The starting design is a 123-residue nanobody (VHH) for which modelling finds no convincing way to sit on its target, a GreA/GreB transcription elongation factor C-terminal domain-containing protein from Vibrio. All structures and binding effects here are computed, so experiments might show something different.

Target sequence: MEDIYPYENFDIKRRANIGDRVKFFDEERNKSYQIILVSNKKSNPNDGLISIYSYLGSSIFRLSENDNFELYIFGEKRKYKIKNISHEKTINNKR

Starting nanobody: EVQLLESGGGEVQPGGSLRLSCAASGFSVSFSMMSWYRQAPGKQREWVSTIGVNGVTDYAESVKGRFTISRDNAKNTLYLQMSSLRAEDTAVYYCATDYFLGDPGGPGFVRYWGQGTLVTVKP

The predicted pose of the binder on its target:
């Protein structure tokens, strides 16, 4: 722990953004999901590349770990919790 | 079941206008990112325009300033207003939506496509 940067907030709370891998969980259904947030042009849901302008992506955008979000799917409210947000530099497309 | 039905295609002279419609059923367009794609003969399907859940729009450079995407939530319908049409706009136009099913037993992420509507811009 020798590399300390003074005056910088060492807040490890990441907010979900383009290029991030986001894992989230549905407790009622005991199912986990994983996506990568992308721009409109890069959207490919079959590969888990989800636009920040989609229903799912916009609901996750700017959330942090342990935040909750809700979606309506076929008229039913579904509740989810953000489990992990990681910086995927090697998968982050050139914006 | 999710369905997308395009209409409004046809033949038009260069510089002309057409309005495409995409009637959606089985989901609400207000909760979906909706897009238009097109495919010319012998080419790959290419993205044209998107309208996000929050109403933000985006366009491919080749159509920017000429095409306008919009939706009518009460009619559950997506539109593409095309103007200043050119020969290179000739294609089958598809509407699409990206949908998250949230189904534990099935695919979590799906893109639905319409069957397409043909736009022909005459030489």
């Amino acid at each position: 722990m020798e590399d300390i940067y003074p005056y910088e907030n060492f807040d490890i709370k990441r907010r979900a953004n383009i290029g991030d891998r986001v894992k989230f969980f549905d407790e009622e259904r005991n199912k986990s999901y994983q996506i990568i947030l992308v721009s409109n042009k890069k959207s490919n849901p079959n590969d888990g590349l989800i636009s920040i302008y989609s229903y799912l992506g916009s609901s996750i955008f700017r959330l942090s770990e342990n935040d909750n979000f809700e979606l309506y799917i076929f008229g039913e409210k579904r509740k989810y919790k953000i489990k992990n947000i990681s910086h995927e530099k090697t998968i982050n497309n050139k914006r | 079941e999710v369905q997308l039905l395009e209409s409004g295609g046809g033949e038009v002279q260069p510089g002309g206008s057409l309005r495409l419609s995409c009637a959606a059923s089985g989901f609400s367009v207000s909760f979906s990112m909706m897009s238009w794609y097109r495919q010319a003969p012998g080419k790959q399907r290419e993205w044209v325009s998107t309208i996000g859940v929050n109403g933000v729009t985006d366009y491919a450079e080749s159509v920017k300033g000429r095409f306008t995407i919009s939706r009518d939530n009460a009619k559950n319908t997506l539109y593409l207003q095309m103007s200043s049409l050119r020969a290179e706009d000739t294609a089958v136009y598809y509407c699409a939506t990206d949908y998250f099913l949230g189904d534990p037993g099935g695919p979590g992420f799906v893109r639905y496509w319409g069957q397409g509507t043909l736009v022909t811009v005459k030489p």

Residues are numbered sequentially along each chain, without an antibody numbering scheme. Every swap is in the binder, and each mutant is built on the running best and compared with it.

## Mutant 1: p.Phe100Asn + p.Gly102Ala

Both swaps lie in CDR3, the third binding loop, where the uncertain starting pose gives Phe100 and Gly102 no assignable contacts. With the pair, this binder is predicted to grip the target better, and it becomes the running best. Neither new residue touches the target consistently, so contacts do not explain the gain, and this mutant cannot separate the two effects.

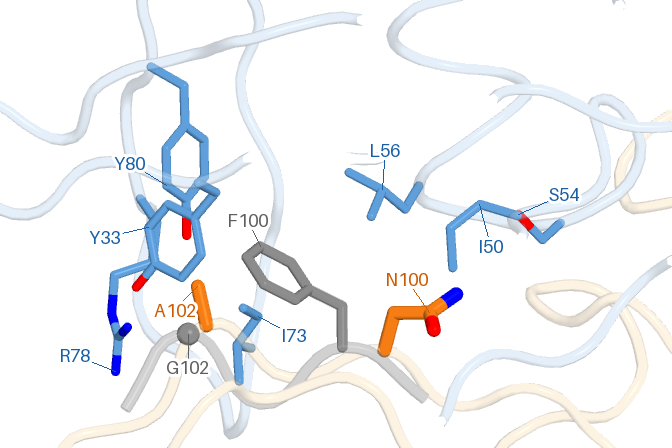
The p.Phe100Asn + p.Gly102Ala swaps, with old side chains in gray, new ones in orange and target residues, including Ser54, Leu56 and Ile73, in blue. Throughout, dashed lines are the polar contacts of just the one model drawn; only those that persist from model to model count as bonds in the text.

## Mutant 2: p.Arg111Leu

Arg111 in CDR3 hydrogen-bonds to target Ser43, including its backbone, and rests against target Pro45. Predicted affinity after p.Arg111Leu is reduced, so arginine stays. The mutant has no reliable pose, plausibly because leucine's hydrocarbon side chain cannot donate hydrogen bonds.

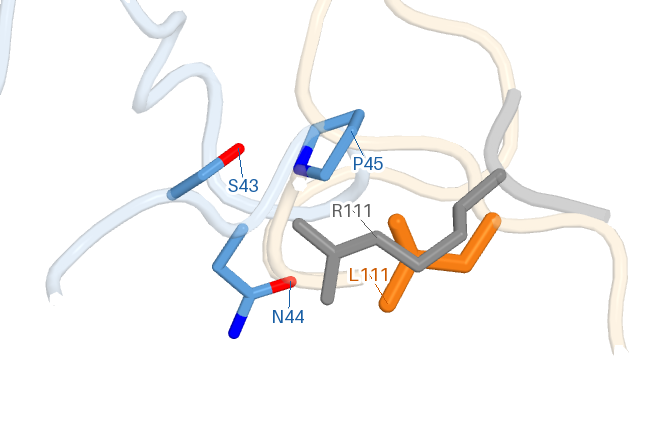
The p.Arg111Leu swap, laid onto the earlier pose beside target Ser43, Asn44 and Pro45.

## Mutant 3: p.Val110Gly

Val110 in CDR3 only grazes target Pro45. Following p.Val110Gly, the modelled complex is far more stable, and the swap is carried forward. Gly110 merely brushes target Pro45 and Asn46, but binder Pro104 now packs against target Phe24 and Tyr33, and the backbone of binder Arg111 hydrogen-bonds to target Asn46. Glycine allows backbone angles that valine resists, which may let the whole loop settle.

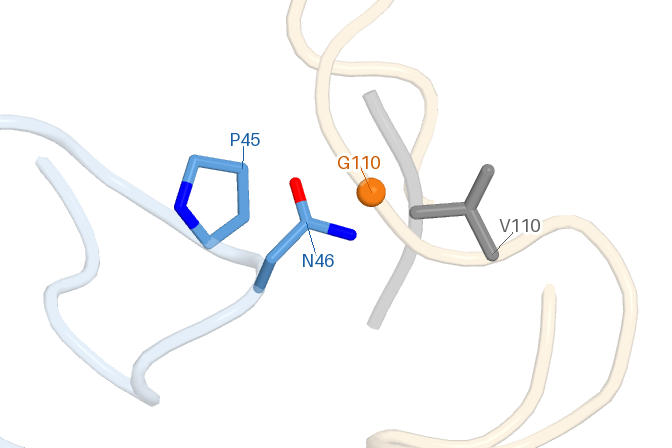
The p.Val110Gly swap next to target Pro45 and Asn46.

## Mutant 4: p.Asp98Ser + p.Leu101Trp

In CDR3, Asp98 hydrogen-bonds to target Ser43 and contacts target Pro45, while Leu101 leans on target Tyr55. Engineered into the running best, these swaps greatly loosen predicted binding and are dropped. No dependable pose remains. Serine may be too short for the hydrogen bond, or tryptophan too bulky for the space, and either could account for the loss.

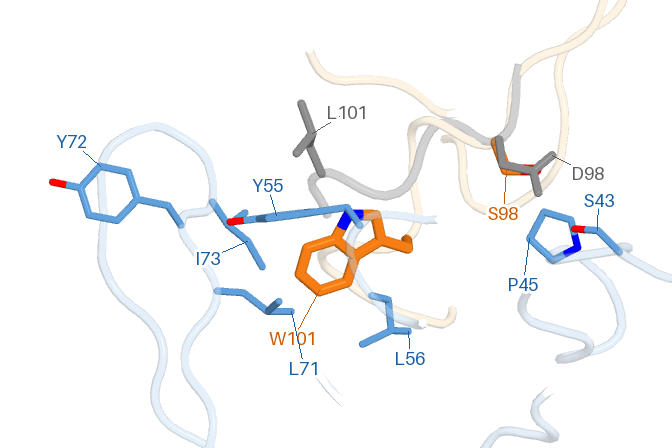
The p.Asp98Ser + p.Leu101Trp swaps, laid onto the earlier pose near target Ser43, Pro45 and Tyr55.

## Mutant 5: p.Asn100Phe

Asn100 in CDR3 lightly touches target Ser54, Tyr55 and Leu56. With the starting phenylalanine back in place, the binder is predicted to underperform the running best, so asparagine is kept.

Phe100 packs against target Tyr55 and Leu56, and binder Asp103 gains contact with target Tyr33, including a hydrogen bond. However, binder Leu101 moves from target Tyr55 to Phe74, and binder Arg111 loses its backbone bond to target Asn46. The ring seems to win its contacts by displacing its neighbor.

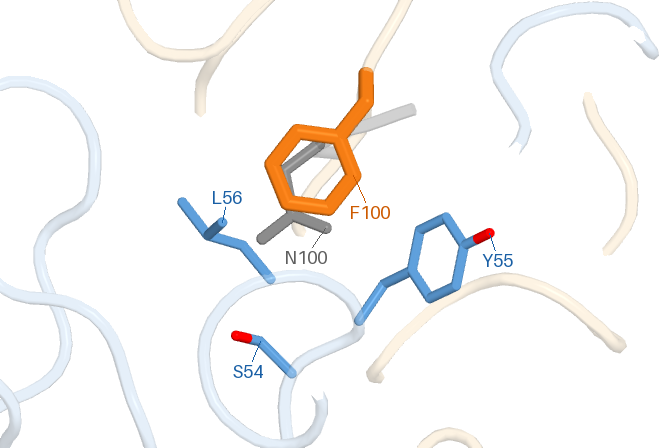
The p.Asn100Phe swap with target Ser54, Tyr55 and Leu56.

## Mutant 6: p.Gly52His

Gly52 in CDR2 makes glancing contact with target Tyr53. With p.Gly52His, this binder is expected to grip the target far worse, and glycine stays. The mutant cannot be placed with confidence, perhaps because there is no room for a ring so close to the target.

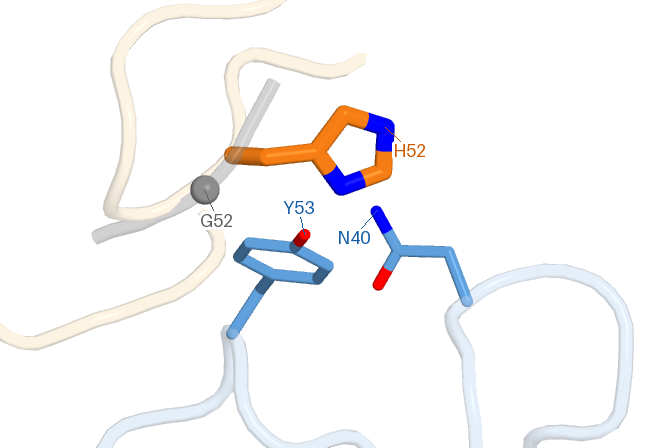
The p.Gly52His swap near target Asn40 and Tyr53.

## Mutant 7: p.Asp58Lys

Asp58 in CDR2 hydrogen-bonds to target Asn40. Computed affinity after p.Asp58Lys is sharply reduced, and the swap is discarded. No clear pose emerges. Lysine is longer, oppositely charged and unable to accept a hydrogen bond with its charged tip, so it probably cannot take over the link.

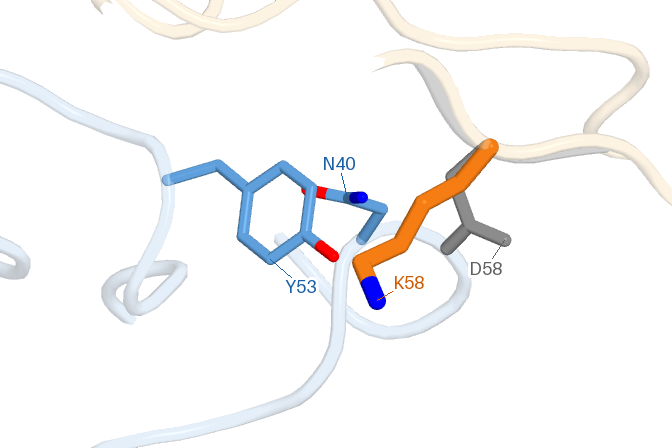
The p.Asp58Lys swap, laid onto the earlier pose by target Asn40 and Tyr53.

## Mutant 8: p.Asp58Asn + p.Phe109Met

Binder Asp58, the partner of target Asn40, changes together with CDR3's Phe109, which nestles against target Pro45, Ile50 and Leu56. Following both swaps, the complex is predicted to be far less stable, and neither is kept. The pose becomes uncertain. The cause could be the missing negative charge, the missing aromatic ring or both.

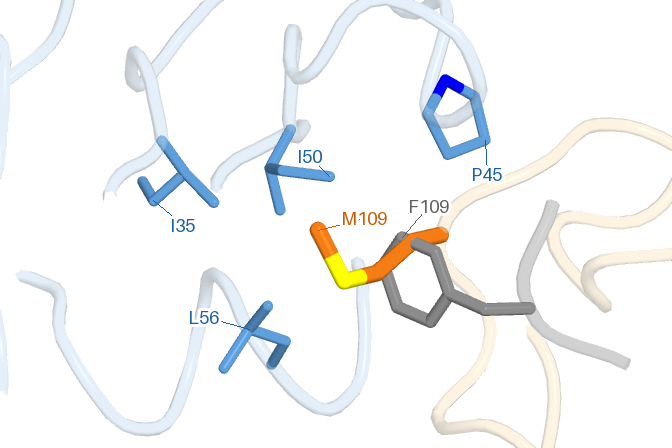
The p.Phe109Met swap, laid onto the earlier pose among target Ile35, Pro45, Ile50 and Leu56.

## Mutant 9: p.Val53Leu

Binder Val53 in CDR2 shares a backbone-to-backbone hydrogen bond with target Tyr53 and packs against target Ser54 and Tyr55. Engineered into the running best, p.Val53Leu loosens modelled binding, so valine remains. Leucine keeps only the contact with target Tyr55. Its extra length may hold the two backbones apart, which is one way a conservative swap can cost a main-chain bond.

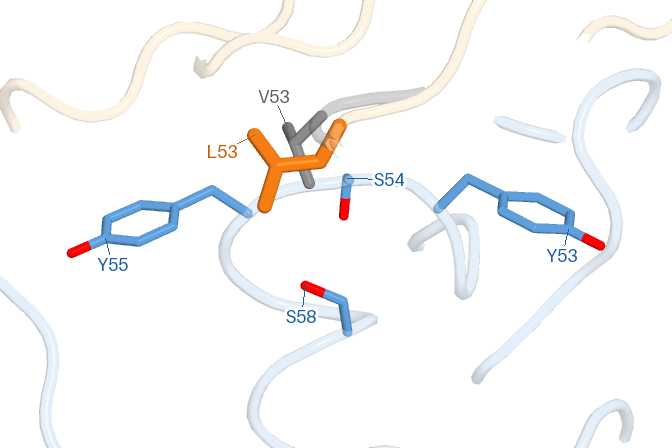
The p.Val53Leu swap against target Tyr53, Ser54 and Tyr55.

## Mutant 10: p.Asp103Pro + p.Arg111Tyr

In CDR3, Asp103 forms a salt bridge with target Arg78, while Arg111 engages target Ser43, Pro45 and Asn46. With both swaps in place, the binder underperforms the running best in the prediction and is set aside.

Pro103 only skims target Tyr33 and Ile73. Tyr111 keeps a hydrogen bond to target Ser43 and contact with Pro45, but lacks the bonds to the Ser43 backbone and Asn46. Binder Asp98 also loses its bond to target Ser43, and binder Leu101 leaves target Tyr55. The lost polar links probably matter, though the blame cannot be divided here.

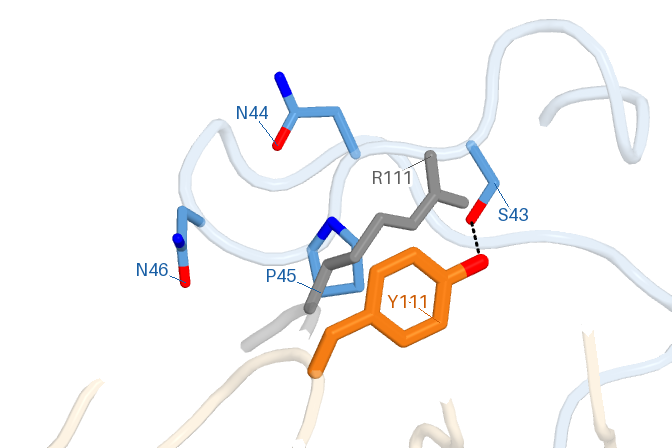
The p.Arg111Tyr swap beside target Ser43, Pro45 and Asn46.

## Mutant 11: p.Met33Asn

Met33 in CDR1 lies across target Asn40, Ser51, Tyr53 and Ser54. With p.Met33Asn, this binder is predicted to grip the target far worse, so methionine is retained. No trustworthy pose is found. Although these target residues carry polar groups, the site seems to need a long, flexible side chain to fill it.

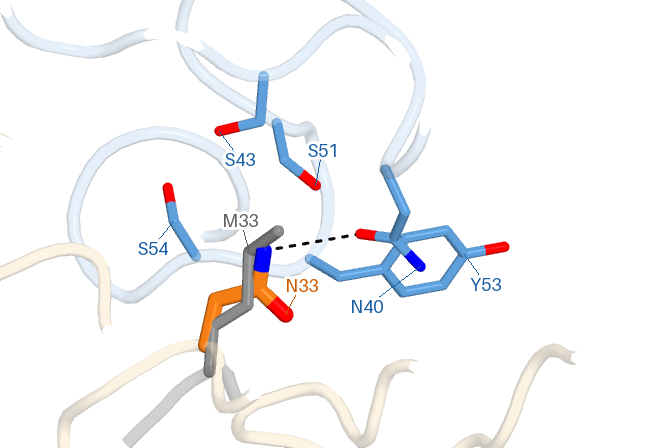
The p.Met33Asn swap among target Asn40, Ser51, Tyr53 and Ser54.

## Mutant 12: p.Ala102Gly

Ala102 in CDR3 just reaches target Ile73. Predicted affinity after p.Ala102Gly is improved, and the restored starting glycine joins the running best. Its own contact stays faint, but binder Thr50 now packs against target Tyr53, and binder Asp103 hydrogen-bonds to target Tyr33. A more pliable loop may again be the reason. Together with mutant 5, this suggests that Asn100 supplies the gain in mutant 1.

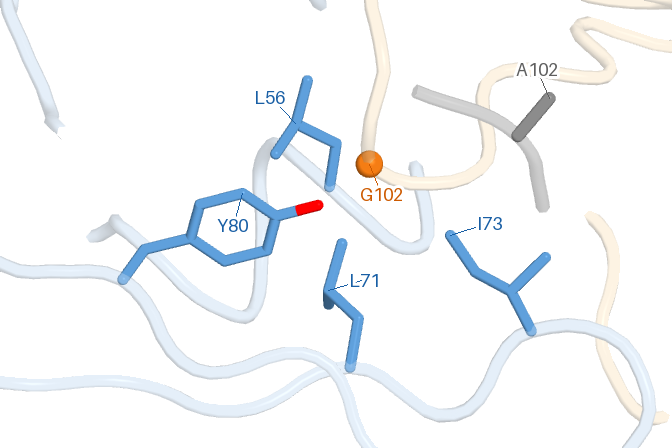
The p.Ala102Gly swap near target Leu56, Ile73 and Tyr80, with the old binder laid onto the new pose.

## Mutant 13: p.Phe109Leu

Phe109 in CDR3 covers the hydrophobic patch of target Pro45, Ile50 and Leu56. Following p.Phe109Leu, the modelled complex is much less stable, so phenylalanine stays. Leu109 only grazes target Asn46, binder Leu101 shifts from target Tyr55 to Phe74, and binder Arg111 loses its backbone bond to target Asn46. The patch apparently needs the ring's breadth as well as its nonpolar character.

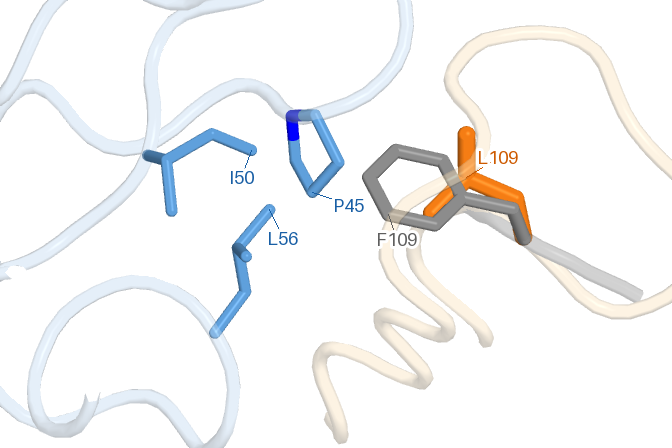
The p.Phe109Leu swap with target Pro45, Ile50 and Leu56.

## Mutant 14: p.Arg111Tyr

Binder Arg111, bonded to target Ser43 and Asn46 and resting on Pro45, now changes to tyrosine alone. Engineered into the running best, the swap greatly loosens predicted binding and is dropped.

Tyr111 again retains one bond to target Ser43 and the Pro45 contact. Binder Asp98 loses its bond to target Ser43, and binder Thr50 and Asp58 no longer pack against target Tyr53. Since leucine also falls short, arginine's reach and multiple hydrogen-bond donors probably matter.

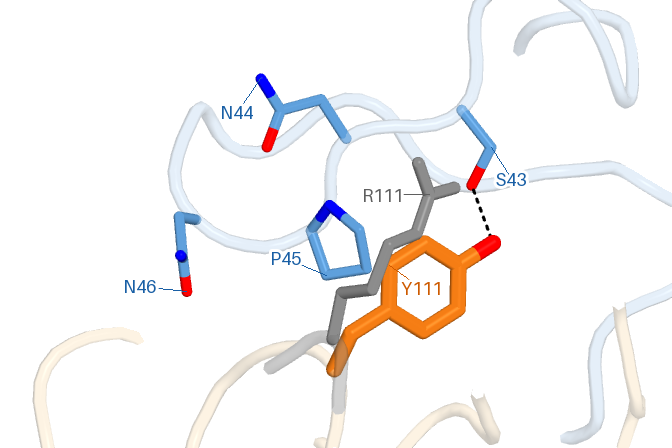
The lone p.Arg111Tyr swap alongside target Ser43, Asn44, Pro45 and Asn46.

## Mutant 15: p.Thr50Asn

Thr50 in CDR2 sits against target Asn40 and Tyr53. With p.Thr50Asn in place, the binder is expected to underperform the running best by a wide margin, so threonine is kept. The mutant has no well-defined pose. An amide may be a poor substitute for threonine's compact, branched shape and methyl group.

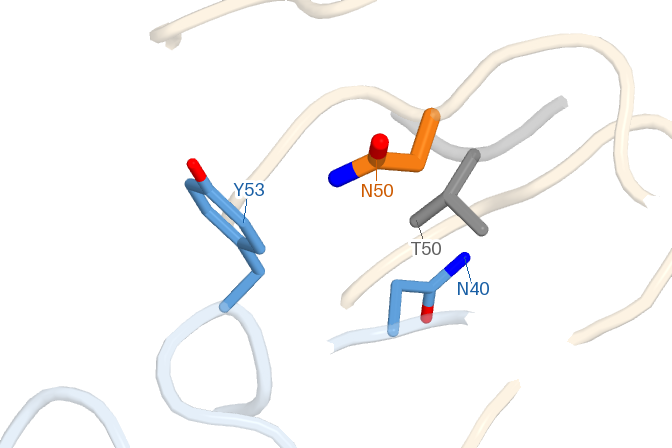
The p.Thr50Asn swap next to target Asn40 and Tyr53.

## Mutant 16: p.Val56Asp

Val56 in CDR2 rests against target Tyr53. With p.Val56Asp, this binder is predicted to grip the target better and becomes the running best. Asp56 touches the same tyrosine, so contacts leave the gain unexplained. One possibility is that a negative charge suits this lysine- and arginine-rich target.

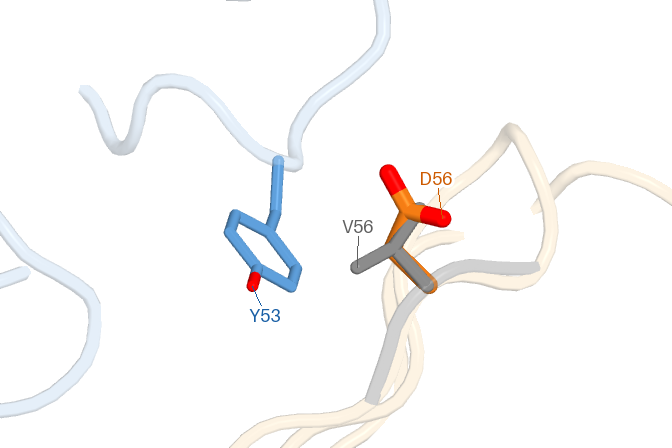
The p.Val56Asp swap beside target Tyr53.

## Mutant 17: p.Met33Ile + p.Thr57Phe

Met33 in CDR1 packs against target Ser51, Tyr53 and Ser54, while Thr57 in CDR2 hardly meets target Tyr53. Computed affinity after both swaps is greatly reduced, and neither is adopted. The binder has no reliable placement. Isoleucine may lack methionine's reach, as asparagine does, but the bulky Phe57 could equally be responsible.

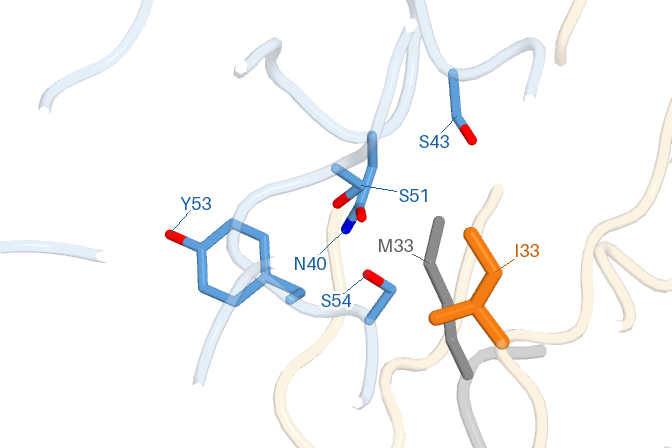
The p.Met33Ile swap near target Ser51, Tyr53 and Ser54.

## The resulting design and its interface

Mutant 16 is the best design overall. It differs from the start by p.Val56Asp + p.Phe100Asn + p.Val110Gly and is predicted to bind far better, through a confidently modelled interface.

Final nanobody: EVQLLESGGGEVQPGGSLRLSCAASGFSVSFSMMSWYRQAPGKQREWVSTIGVNGDTDYAESVKGRFTISRDNAKNTLYLQMSSLRAEDTAVYYCATDYNLGDPGGPGFGRYWGQGTLVTVKP

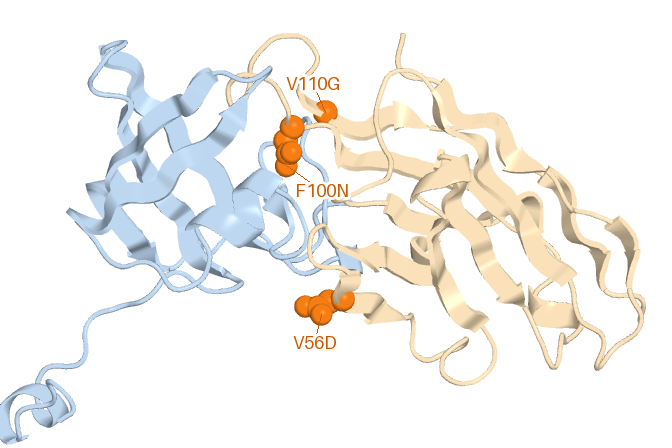
The whole final complex, with the target in pale blue, the binder in pale orange and side chains that differ from the start as orange spheres.

In CDR3, the predictions favor hydrophobic packing supported by polar links. Binder Phe109 covers target Pro45, Ile50 and Leu56, binder Leu101 meets target Tyr55, and binder Pro104 lies on target Phe24 and Tyr33. Binder Arg111 and Asp98 hydrogen-bond to target Ser43, and binder Asp103 pairs with target Arg78, though positions 98, 101 and 103 are never varied alone. A small polar residue suits binder position 100, where asparagine ends up bonded to target Ser54. Glycine is favored at binder positions 102 and 110, apparently because it helps other residues engage.

In CDR1 and CDR2, the predictions favor a close fit around target Tyr53 and Asn40. The binder supplies it with a long Met33, compact Thr50 and Val53, a minimal Gly52 and acidic Asp56 and Asp58, while its framework Trp47 rests on target Asn40 and Lys41.

The binder swaps to avoid, by these predictions, are added bulk at 52, 53 or 100, asparagine at 33 or 50, a positive charge at 58, and loss of the ring at 109 or the arginine at 111.